# A nanobody on the helical face of a chromosome partitioning protein

The nanobody covered a hydrophobic, acid-rimmed patch of helices on a chromosome partitioning protein from Alphaproteobacteria, along with the N-terminal strand and nearby loops.

Target sequence: MQVITIVQTKGGSGKTTTAMLLASAALNLGRRVTLIDGDVNAQLGRWRDSFELAAWESAQKPDWPESLAILSPPESVEGLLSLLEAEEARGVDLVVIDTRPGTHTDTEDFCLISDLVLIPARPVYAEWEMTHRAVLWMDDLRASIAEGERFPAVRVLVMDAGPKIIDAATREGGMAQLPKRDQDVLQEIQRLDHLDVIVPHSRILEQLGYHGPLGPAARANAKAPGGRLLADAITRQLEVAGLVLTGIDEVIPA

Starting nanobody: EVQLLESGGGEVQPGGSLRLSCAASGFTYEDPYMSWYRQAPGKQREWVSVIAPRDRIDYAESVKGRFTISRDNAKNTLYLQMSSLRAEDTAVYYCAKLVWVRVGGIRGTRFYWGQGTLVTVKP

This is the structural model for those sequences.
Amino acid sequence: MQVITIVQTKGGSGKTTTAMLLASAALNLGRRVTLIDGDVNAQLGRWRDSFELAAWESAQKPDWPESLAILSPPESVEGLLSLLEAEEARGVDLVVIDTRPGTHTDTEDFCLISDLVLIPARPVYAEWEMTHRAVLWMDDLRASIAEGERFPAVRVLVMDAGPKIIDAATREGGMAQLPKRDQDVLQEIQRLDHLDVIVPHSRILEQLGYHGPLGPAARANAKAPGGRLLADAITRQLEVAGLVLTGIDEVIPA
Amino acid sequence: EVQLLESGGGEVQPGGSLRLSCAASGFTYEDPYMSWYRQAPGKQREWVSVIAPRDRIDYAESVKGRFTISRDNAKNTLYLQMSSLRAEDTAVYYCAKLVWVRVGGIRGTRFYWGQGTLVTVKP
């Protein structure tokens, strides 16, 4: 069973979107997934309800996957251990913990028990300080434990990237197309431990409450008359999710 | 292979004391999470105490001030010192360890359990 904690010092859709994306990728591989909604303002705890209320026009809406659970956060180290024990006993393959924003002791407990900590980051000046604070917070947490004790891998995941950000990160001369302050932020992120994958901005990811898990959504729309364009768009996002999950599997320490 | 072996259970009078031991072996990392659980007859298993990272120690409310968890890293042994024992403390006591394990070249998290040791507090 793998345990991944998603942290950010600022509230926003990046953490919740990342949890839903990882769940979609893992489910598409036949894995059992549990999401823990640690952020009371996050959409994660409402995802199933939003999907069940969504009115699909032409495709038959699939059932919520039996292999996906969404649970309330534990309030103690005991609650955390008991929850993880129960999920392992159920044969869960992946636990993803979506945390409340900011630097809290309960979030540190989630990080320390995890295999990997993900920091979703939009590589823009307005959000850089919050991303940098999250990285420094994980460095401080690492310094607070004994040498030789387990510590999770920590990685930045570039999220919600526009075409100019993708171009700046991947093409010669693309960096010059950004405002100087955004160039500086992207360069700082590139110096950090980050996943190689960049998650593009997507309307599909903005509508996860409507679509539900991406695998079932792609298959259902592919069967519907006129649903092929939407199914292809969903499938492209699922492929990006698969690249994120592959990057995670390569980073988790042996 | 990770192995956990509990010992030190037995019968005691109310207000008595026992010391439980858990010998642990077969792990790759210094995994800081070690805990005690108990299961009374006909009840669900309940958490008793934990040692967590940064020397954090916590106890179930029902045992605070009466039980003391400790470990000896040189002996690779977890302890539970129980005092002021009550009839409701009668249970099978299990030690548990959260361990990073490698399966098929992929690292994951797994719980390991001992076989348990019986503690009986006479009425």
């Amino acid at each position: 069973m793998q345990v991944i904690t998603i942290v950010q010092t600022k509230g926003g859709s990046g953490k919740t979107t990342t949890a839903m994306l990882l769940a979609s990728a893992a489910l598409n591989l036949g894995r059992r997934v549990t999401l823990i909604d640690g952020d009371v303002n996050a959409q994660l705890g409402r995802w199933r309800d939003s999907f069940e209320l969504a009115a699909w026009e032409s495709a038959q809406k699939p059932d919520w996957p039996e292999s996906l659970a969404i649970l309330s956060p534990p309030e103690s180290v005991e609650g955390l251990l008991s929850l993880l024990e129960a999920e392992e006993a159920r044969g869960v393959d992946l636990v993803v913990i979506d945390t409340r924003p900011g630097t809290h002791t309960d979030t540190e407990d989630f990080c320390l028990i995890s295999d990997l900590v993900l920091i979703p980051a939009r590589p823009v000046y307005a959000e850089w300080e919050m991303t940098h604070r999250a990285v420094l917070w994980m460095d401080d947490l690492r310094a607070s434990i004994a040498e030789g004790e387990r510590f999770p891998a920590v990685r930045v995941l570039v999220m919600d990237a526009g075409p100019k950000i993708i171009d700046a990160a991947t093409r010669e001369g693309g960096m010059a197309q950004l405002p100087k302050r955004d160039q500086d932020v992207l360069q700082e992120i590139q110096r950090l431990d980050h996943l190689d994958v960049i998650v593009p901005h997507s309307r599909i990811l903005e509508q996860l409450g409507y679509h539900g898990p991406l695998g079932p959504a792609a298959r259902a729309n592919a069967k519907a008359p006129g649903g092929r364009l939407l199914a292809d768009a969903i499938t492209r996002q699922l492929e990006v999710a698969g690249l994120v999950l592959t990057g995670i599997d390569e980073v988790i320490p042996a | 292979e990770v192995q956990l072996l509990e010992s030190g259970g037995g019968e005691v009078q109310p207000g008595g004391s026992l010391r439980l031991s858990c010998a642990a072996s077969g792990f790759t990392y210094e995994d800081p999470y070690m805990s005690w659980y108990r299961q009374a007859p006909g009840k669900q298993r309940e958490w008793v105490s934990v040692i967590a990272p940064r020397d954090r120690i916590d106890y179930a409310e029902s045992v605070k001030g009466r039980f003391t968890i400790s470990r000896d890293n040189a002996k690779n042994t977890l302890y539970l010192q129980m005092s002021s024992l009550r009839a409701e403390d009668t249970a099978v006591y299990y030690c548990a360890k959260l361990v990073w394990v490698r399966v098929g070249g992929i690292r994951g998290t797994r719980f390991y359990w001992g076989q348990g040791t019986l503690v009986t507090v006479k009425p």

Structures and shifts in binding all came from computation, not experiment. Numbering runs sequentially along each chain rather than following an antibody scheme. Each variant was built on and compared with the parent sequence, the best design up to that point.

## The helical patch and the CDR3 flank

The first variant was p.Tyr33Phe + p.Arg102Ile. Tyr33 in CDR1 had rested on the target's helical Val77, Leu81 and Ile113, and Arg102 in CDR3 on its terminal Ala254. Predicted affinity rose, and both changes were kept. Phe33 added target Leu112, while Ile102 stayed against Ala254. Less polar side chains may have suited these spots, though neither change was tested alone.

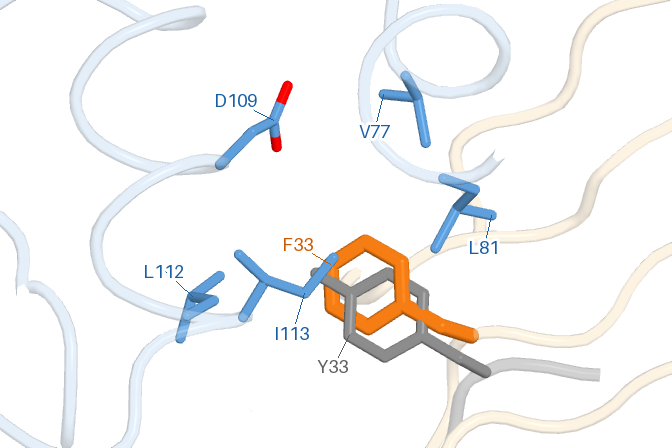
The p.Tyr33Phe site, with the old side chain gray, the new one orange, and target residues including Val77, Leu81, Leu112 and Ile113 blue. Dashes in these pictures mark polar contacts in a single prediction; some don't hold up in repeat predictions, and the text doesn't count them.

Next came p.Gly108Leu + p.Phe111Gln in CDR3. Gly108 had only grazed target Met1 and Asp115, whereas Phe111 lay across Leu81, Leu84 and Glu85. The pair was predicted to be severely damaging, and no reliable binding mode emerged. Stripping a ring from those leucines was a plausible cause, as was losing glycine's flexibility.

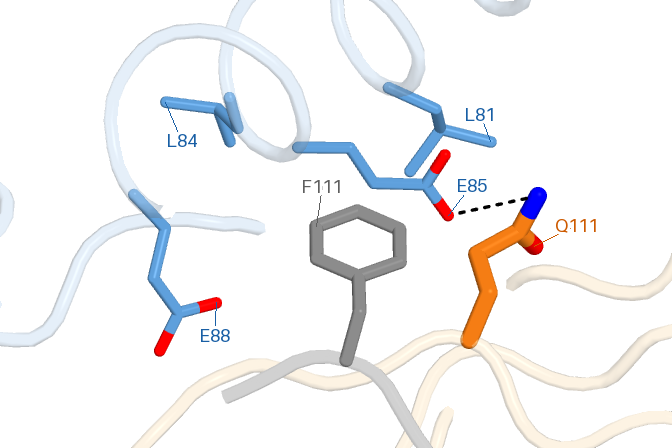
The p.Phe111Gln change beside target Leu81, Leu84, Glu85 and Glu88.

In p.Arg107Tyr, the original CDR3 arginine had touched Ile252 in the target's tail and hydrogen-bonded to the Pro253 backbone. This variant was expected to be a weaker binder. Tyr107 touched Pro253 and made a backbone hydrogen bond to target Gln2, but the bond to the tail disappeared, as did binder Ile102's contact there. A looser hold on the tail probably mattered.

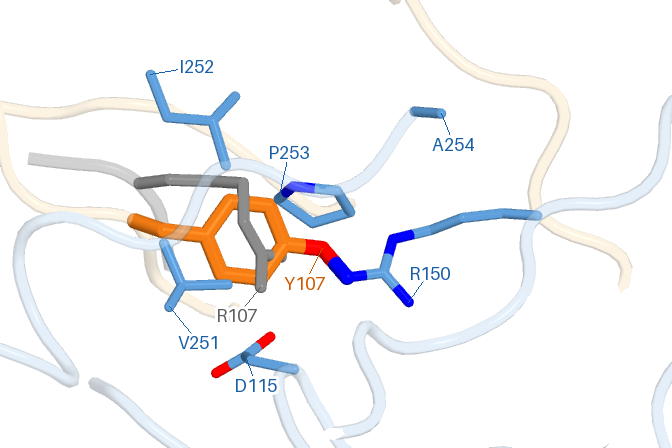
The p.Arg107Tyr change with target Ile252, Pro253 and Ala254.

The change p.Val50Ala shortened a CDR2 side chain seated on target Val77 and Leu81. Predicted affinity fell. Alanine scarcely reached either residue, suggesting that this patch needed more hydrophobic bulk.

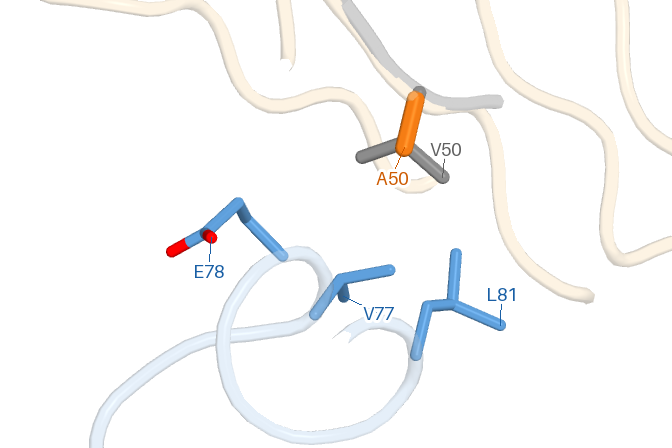
The p.Val50Ala change near target Val77, Glu78 and Leu81.

With p.Val50Ile + p.Arg107Trp, the valine on that patch and the arginine on the tail were replaced together. The pair was predicted to be tolerated, without clear gain, and the parent sequence stood. Ile50 kept valine's partners. Trp107 spread over target Gln2, Asp115, Leu116, Ile248 and Pro253 and hydrogen-bonded to the Ile248 and Val251 backbones, perhaps replacing arginine's grip.

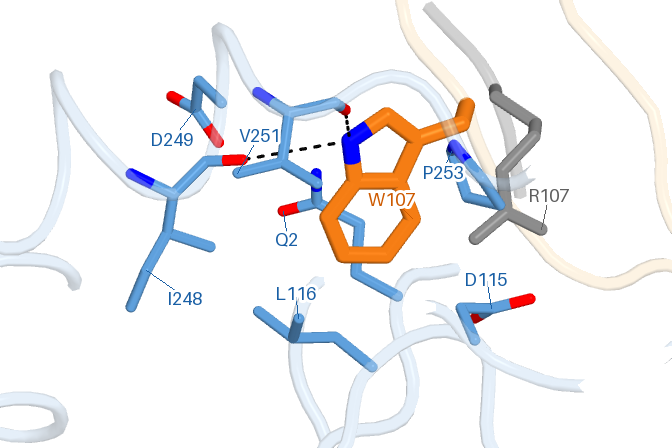
The p.Arg107Trp change among target Gln2, Leu116, Ile248, Val251 and Pro253.

## The N-terminal strand

The variant p.Thr109Ile altered a CDR3 residue that had paired with the backbone of target Met1 and hydrogen-bonded to Asp115. It was computed to be favorable and became the parent sequence. Ile109 preserved the pairing and exchanged the Asp115 bond for contact with target Val3. Nonpolar packing on the strand was apparently worth more than the hydroxyl.

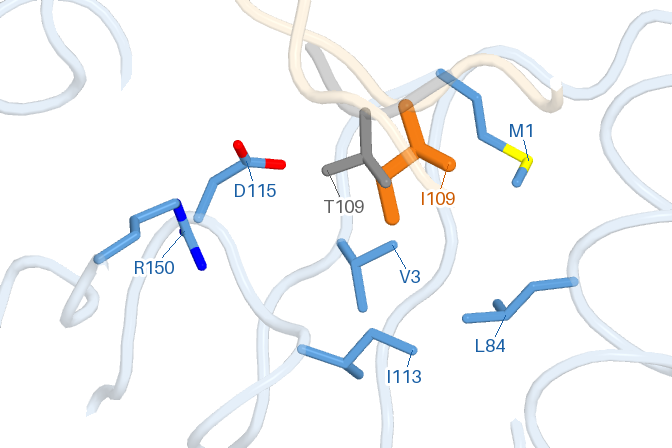
The p.Thr109Ile change beside target Met1, Val3 and Asp115.

## The helices and the Glu149–Arg150 loop

In p.Pro53Asn + p.Ile106His, the CDR2 proline had leaned on target Leu112 and the CDR3 isoleucine on Gln2. Predicted affinity fell sharply. Asn53 retained Leu112 and hydrogen-bonded to target Glu149, but His106 made only glancing contacts, and binder Glu30 lost its backbone bond to target Arg150. The new bond may not have repaid the lost rigidity and packing.

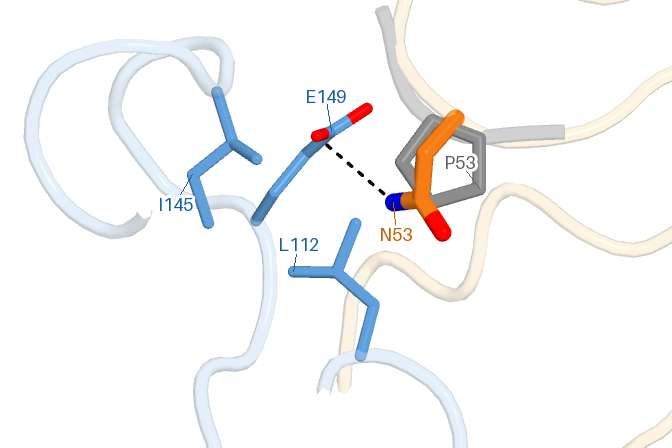
The p.Pro53Asn change with target Leu112, Ile145 and Glu149.

The variant p.Pro32Ser + p.Phe111Tyr replaced a CDR1 proline touching target Glu149 and the ring covering Leu81, Leu84 and Glu85. It was computed to be highly unfavorable, and the nanobody could not be placed with confidence. A slacker CDR1 or a hydroxyl forced against leucines could have been responsible.

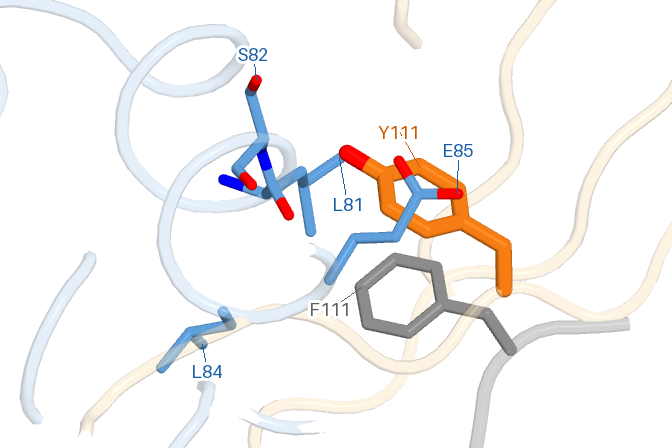
The p.Phe111Tyr change, overlaid on the parent pose, with target Leu81, Leu84 and Glu85.

Then came p.Phe33Ser + p.Ile106Asn. Phe33 had bridged target Val77, Leu81, Leu112 and Ile113, while Ile106 met Gln2. The variant was expected to be a much weaker binder. It docked differently, with Ser33 hydrogen-bonding to target Ser82 and touching Ala86, possibly because the ring had anchored the original orientation.

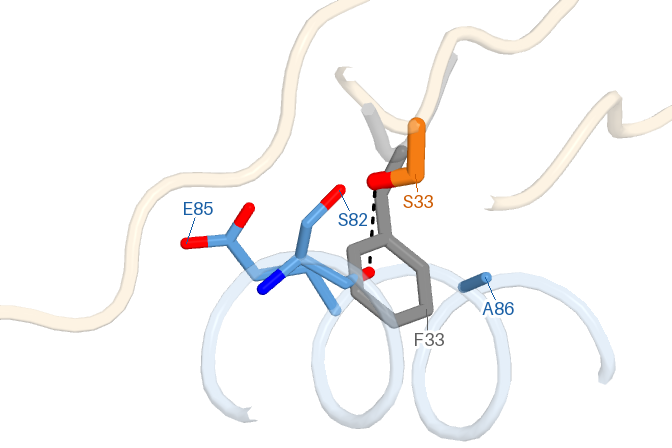
The p.Phe33Ser change near target Ser82, Glu85 and Ala86, with the parent laid onto the variant's pose.

The change p.Trp100Ser removed a large CDR3 ring lying against target Ile113 and Arg150. It was predicted to be advantageous and was carried forward. Ser100 hydrogen-bonded to Arg150, and binder Glu30 gained contact with target Glu149. A small polar residue may have fitted this charged edge more comfortably.

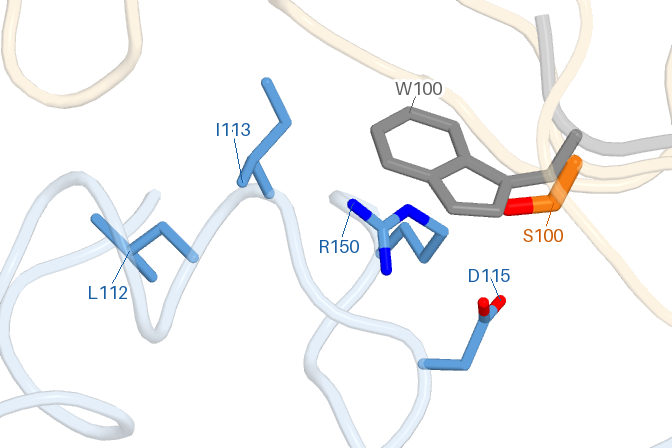
The p.Trp100Ser change beside target Ile113, Asp115 and Arg150.

In p.Pro32Leu + p.Phe33Tyr, the proline against target Glu149 was replaced, and the ring on the helical patch regained its hydroxyl. Predicted affinity rose, making this the parent sequence. Leu32 reached target Ile113 and Arg150, the former partners of binder Trp100, while Tyr33 kept Val77, Leu81 and Ile113 but lost Leu112. Leucine may have filled the vacated space, although its contribution was not isolated.

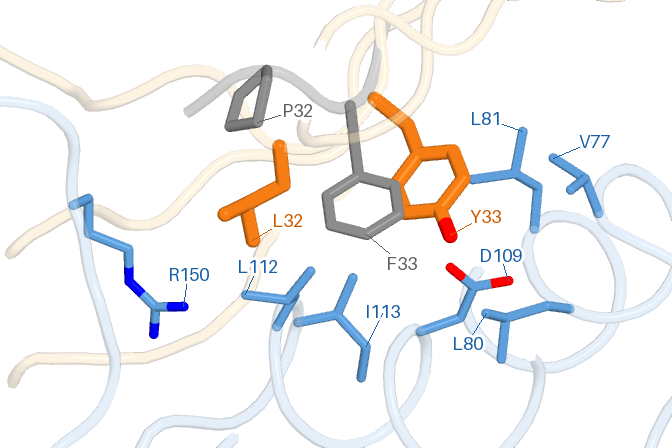
The p.Pro32Leu + p.Phe33Tyr changes with target Val77, Leu81, Leu112, Ile113 and Arg150.

## Around Asp115, Ile113 and Glu108

The variant p.Ser35Thr + p.Ile109Glu altered a CDR1 serine that had brushed target Leu81 and the isoleucine now contacting Met1, Val3 and Asp115. It was predicted to be very damaging and gave no dependable complex. A carboxylate between Val3 and the acidic Asp115 seemed the likelier culprit, though Thr35 could not be excluded.

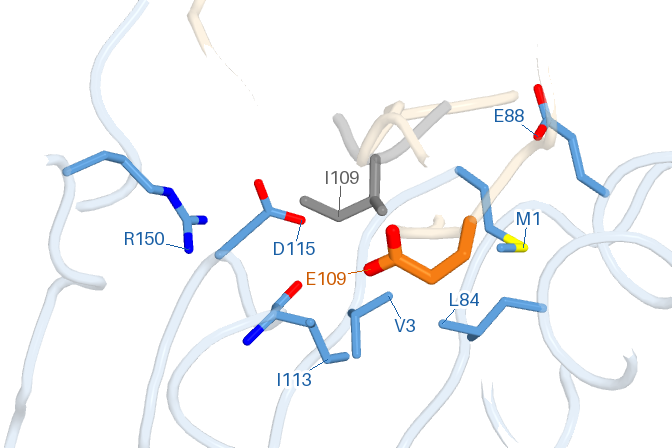
The p.Ile109Glu change, superposed on the parent pose, with target Met1, Val3 and Asp115.

With p.Leu32Val, the side chain reaching target Ile113 and Arg150 was trimmed. Predicted affinity fell steeply, leaving no trustworthy arrangement whose contacts could explain it. Valine's shorter reach might have left a gap, or its β-branching might have distorted CDR1.

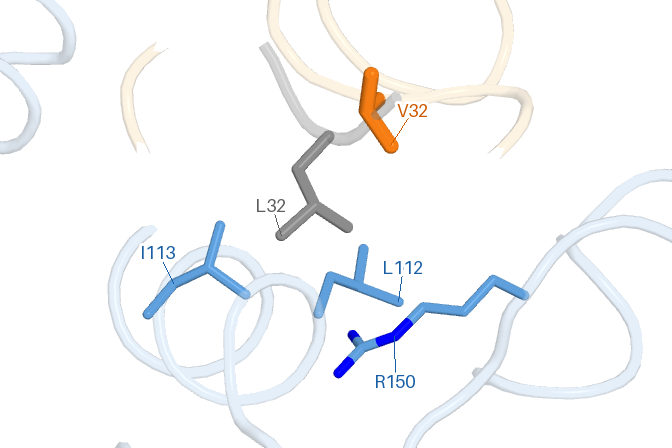
The p.Leu32Val change, overlaid on the parent pose, with target Leu112, Ile113 and Arg150.

In p.Arg54Gly + p.Ser100Trp, the CDR2 arginine had formed a salt bridge with target Glu108 and lain along Leu112, Ser144 and Ile145, while Ser100 touched Arg150. The pair was computed to be strongly unfavorable, with no convincing docking. Glycine could not supply arginine's side-chain contacts, and the restored tryptophan may have competed for space with binder Leu32.

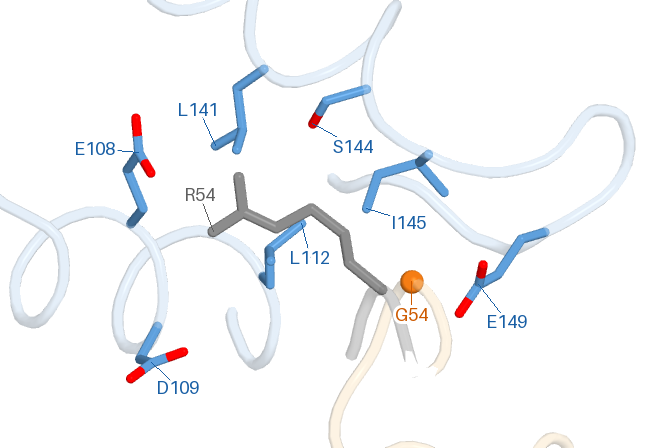
The p.Arg54Gly change with target Glu108, Leu112, Ser144 and Ile145.

## The whole interface

The best design carried p.Pro32Leu + p.Trp100Ser + p.Arg102Ile + p.Thr109Ile, with Tyr33 restored. Its interface was confidently modelled, and it was expected to be a much stronger binder than the starting nanobody.

Final sequence: EVQLLESGGGEVQPGGSLRLSCAASGFTYEDLYMSWYRQAPGKQREWVSVIAPRDRIDYAESVKGRFTISRDNAKNTLYLQMSSLRAEDTAVYYCAKLVSVIVGGIRGIRFYWGQGTLVTVKP

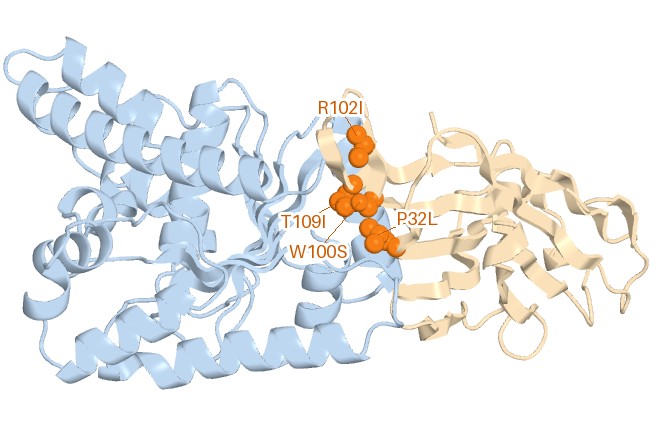
The final complex, with the target pale blue, the binder pale orange and side chains differing from the start as orange spheres.

The predictions favored a hydrophobic center over target Val77, Leu81 and Ile113, built from tyrosine or phenylalanine at binder position 33, valine or isoleucine at 50, and phenylalanine at 111. Near target Arg150, they favored binder Leu32 alongside a small polar residue at 100. The target's first strand suited a backbone-paired isoleucine at 109, and its tail a side chain at 107 able to hydrogen-bond to backbone. Binder Arg54, Arg56, Arg71 and Arg110 matched the acidic rim at Glu108, Asp109, Glu149 and Glu88, though none was tested alone.

Alanine at binder position 50, valine at 32 and tyrosine at 107 were each predicted to be damaging. Less certainly, because they came from paired changes, the predictions also argued against serine at 33, polar substitutions at 53, 106 or 111, an acid at 109, and removing Arg54.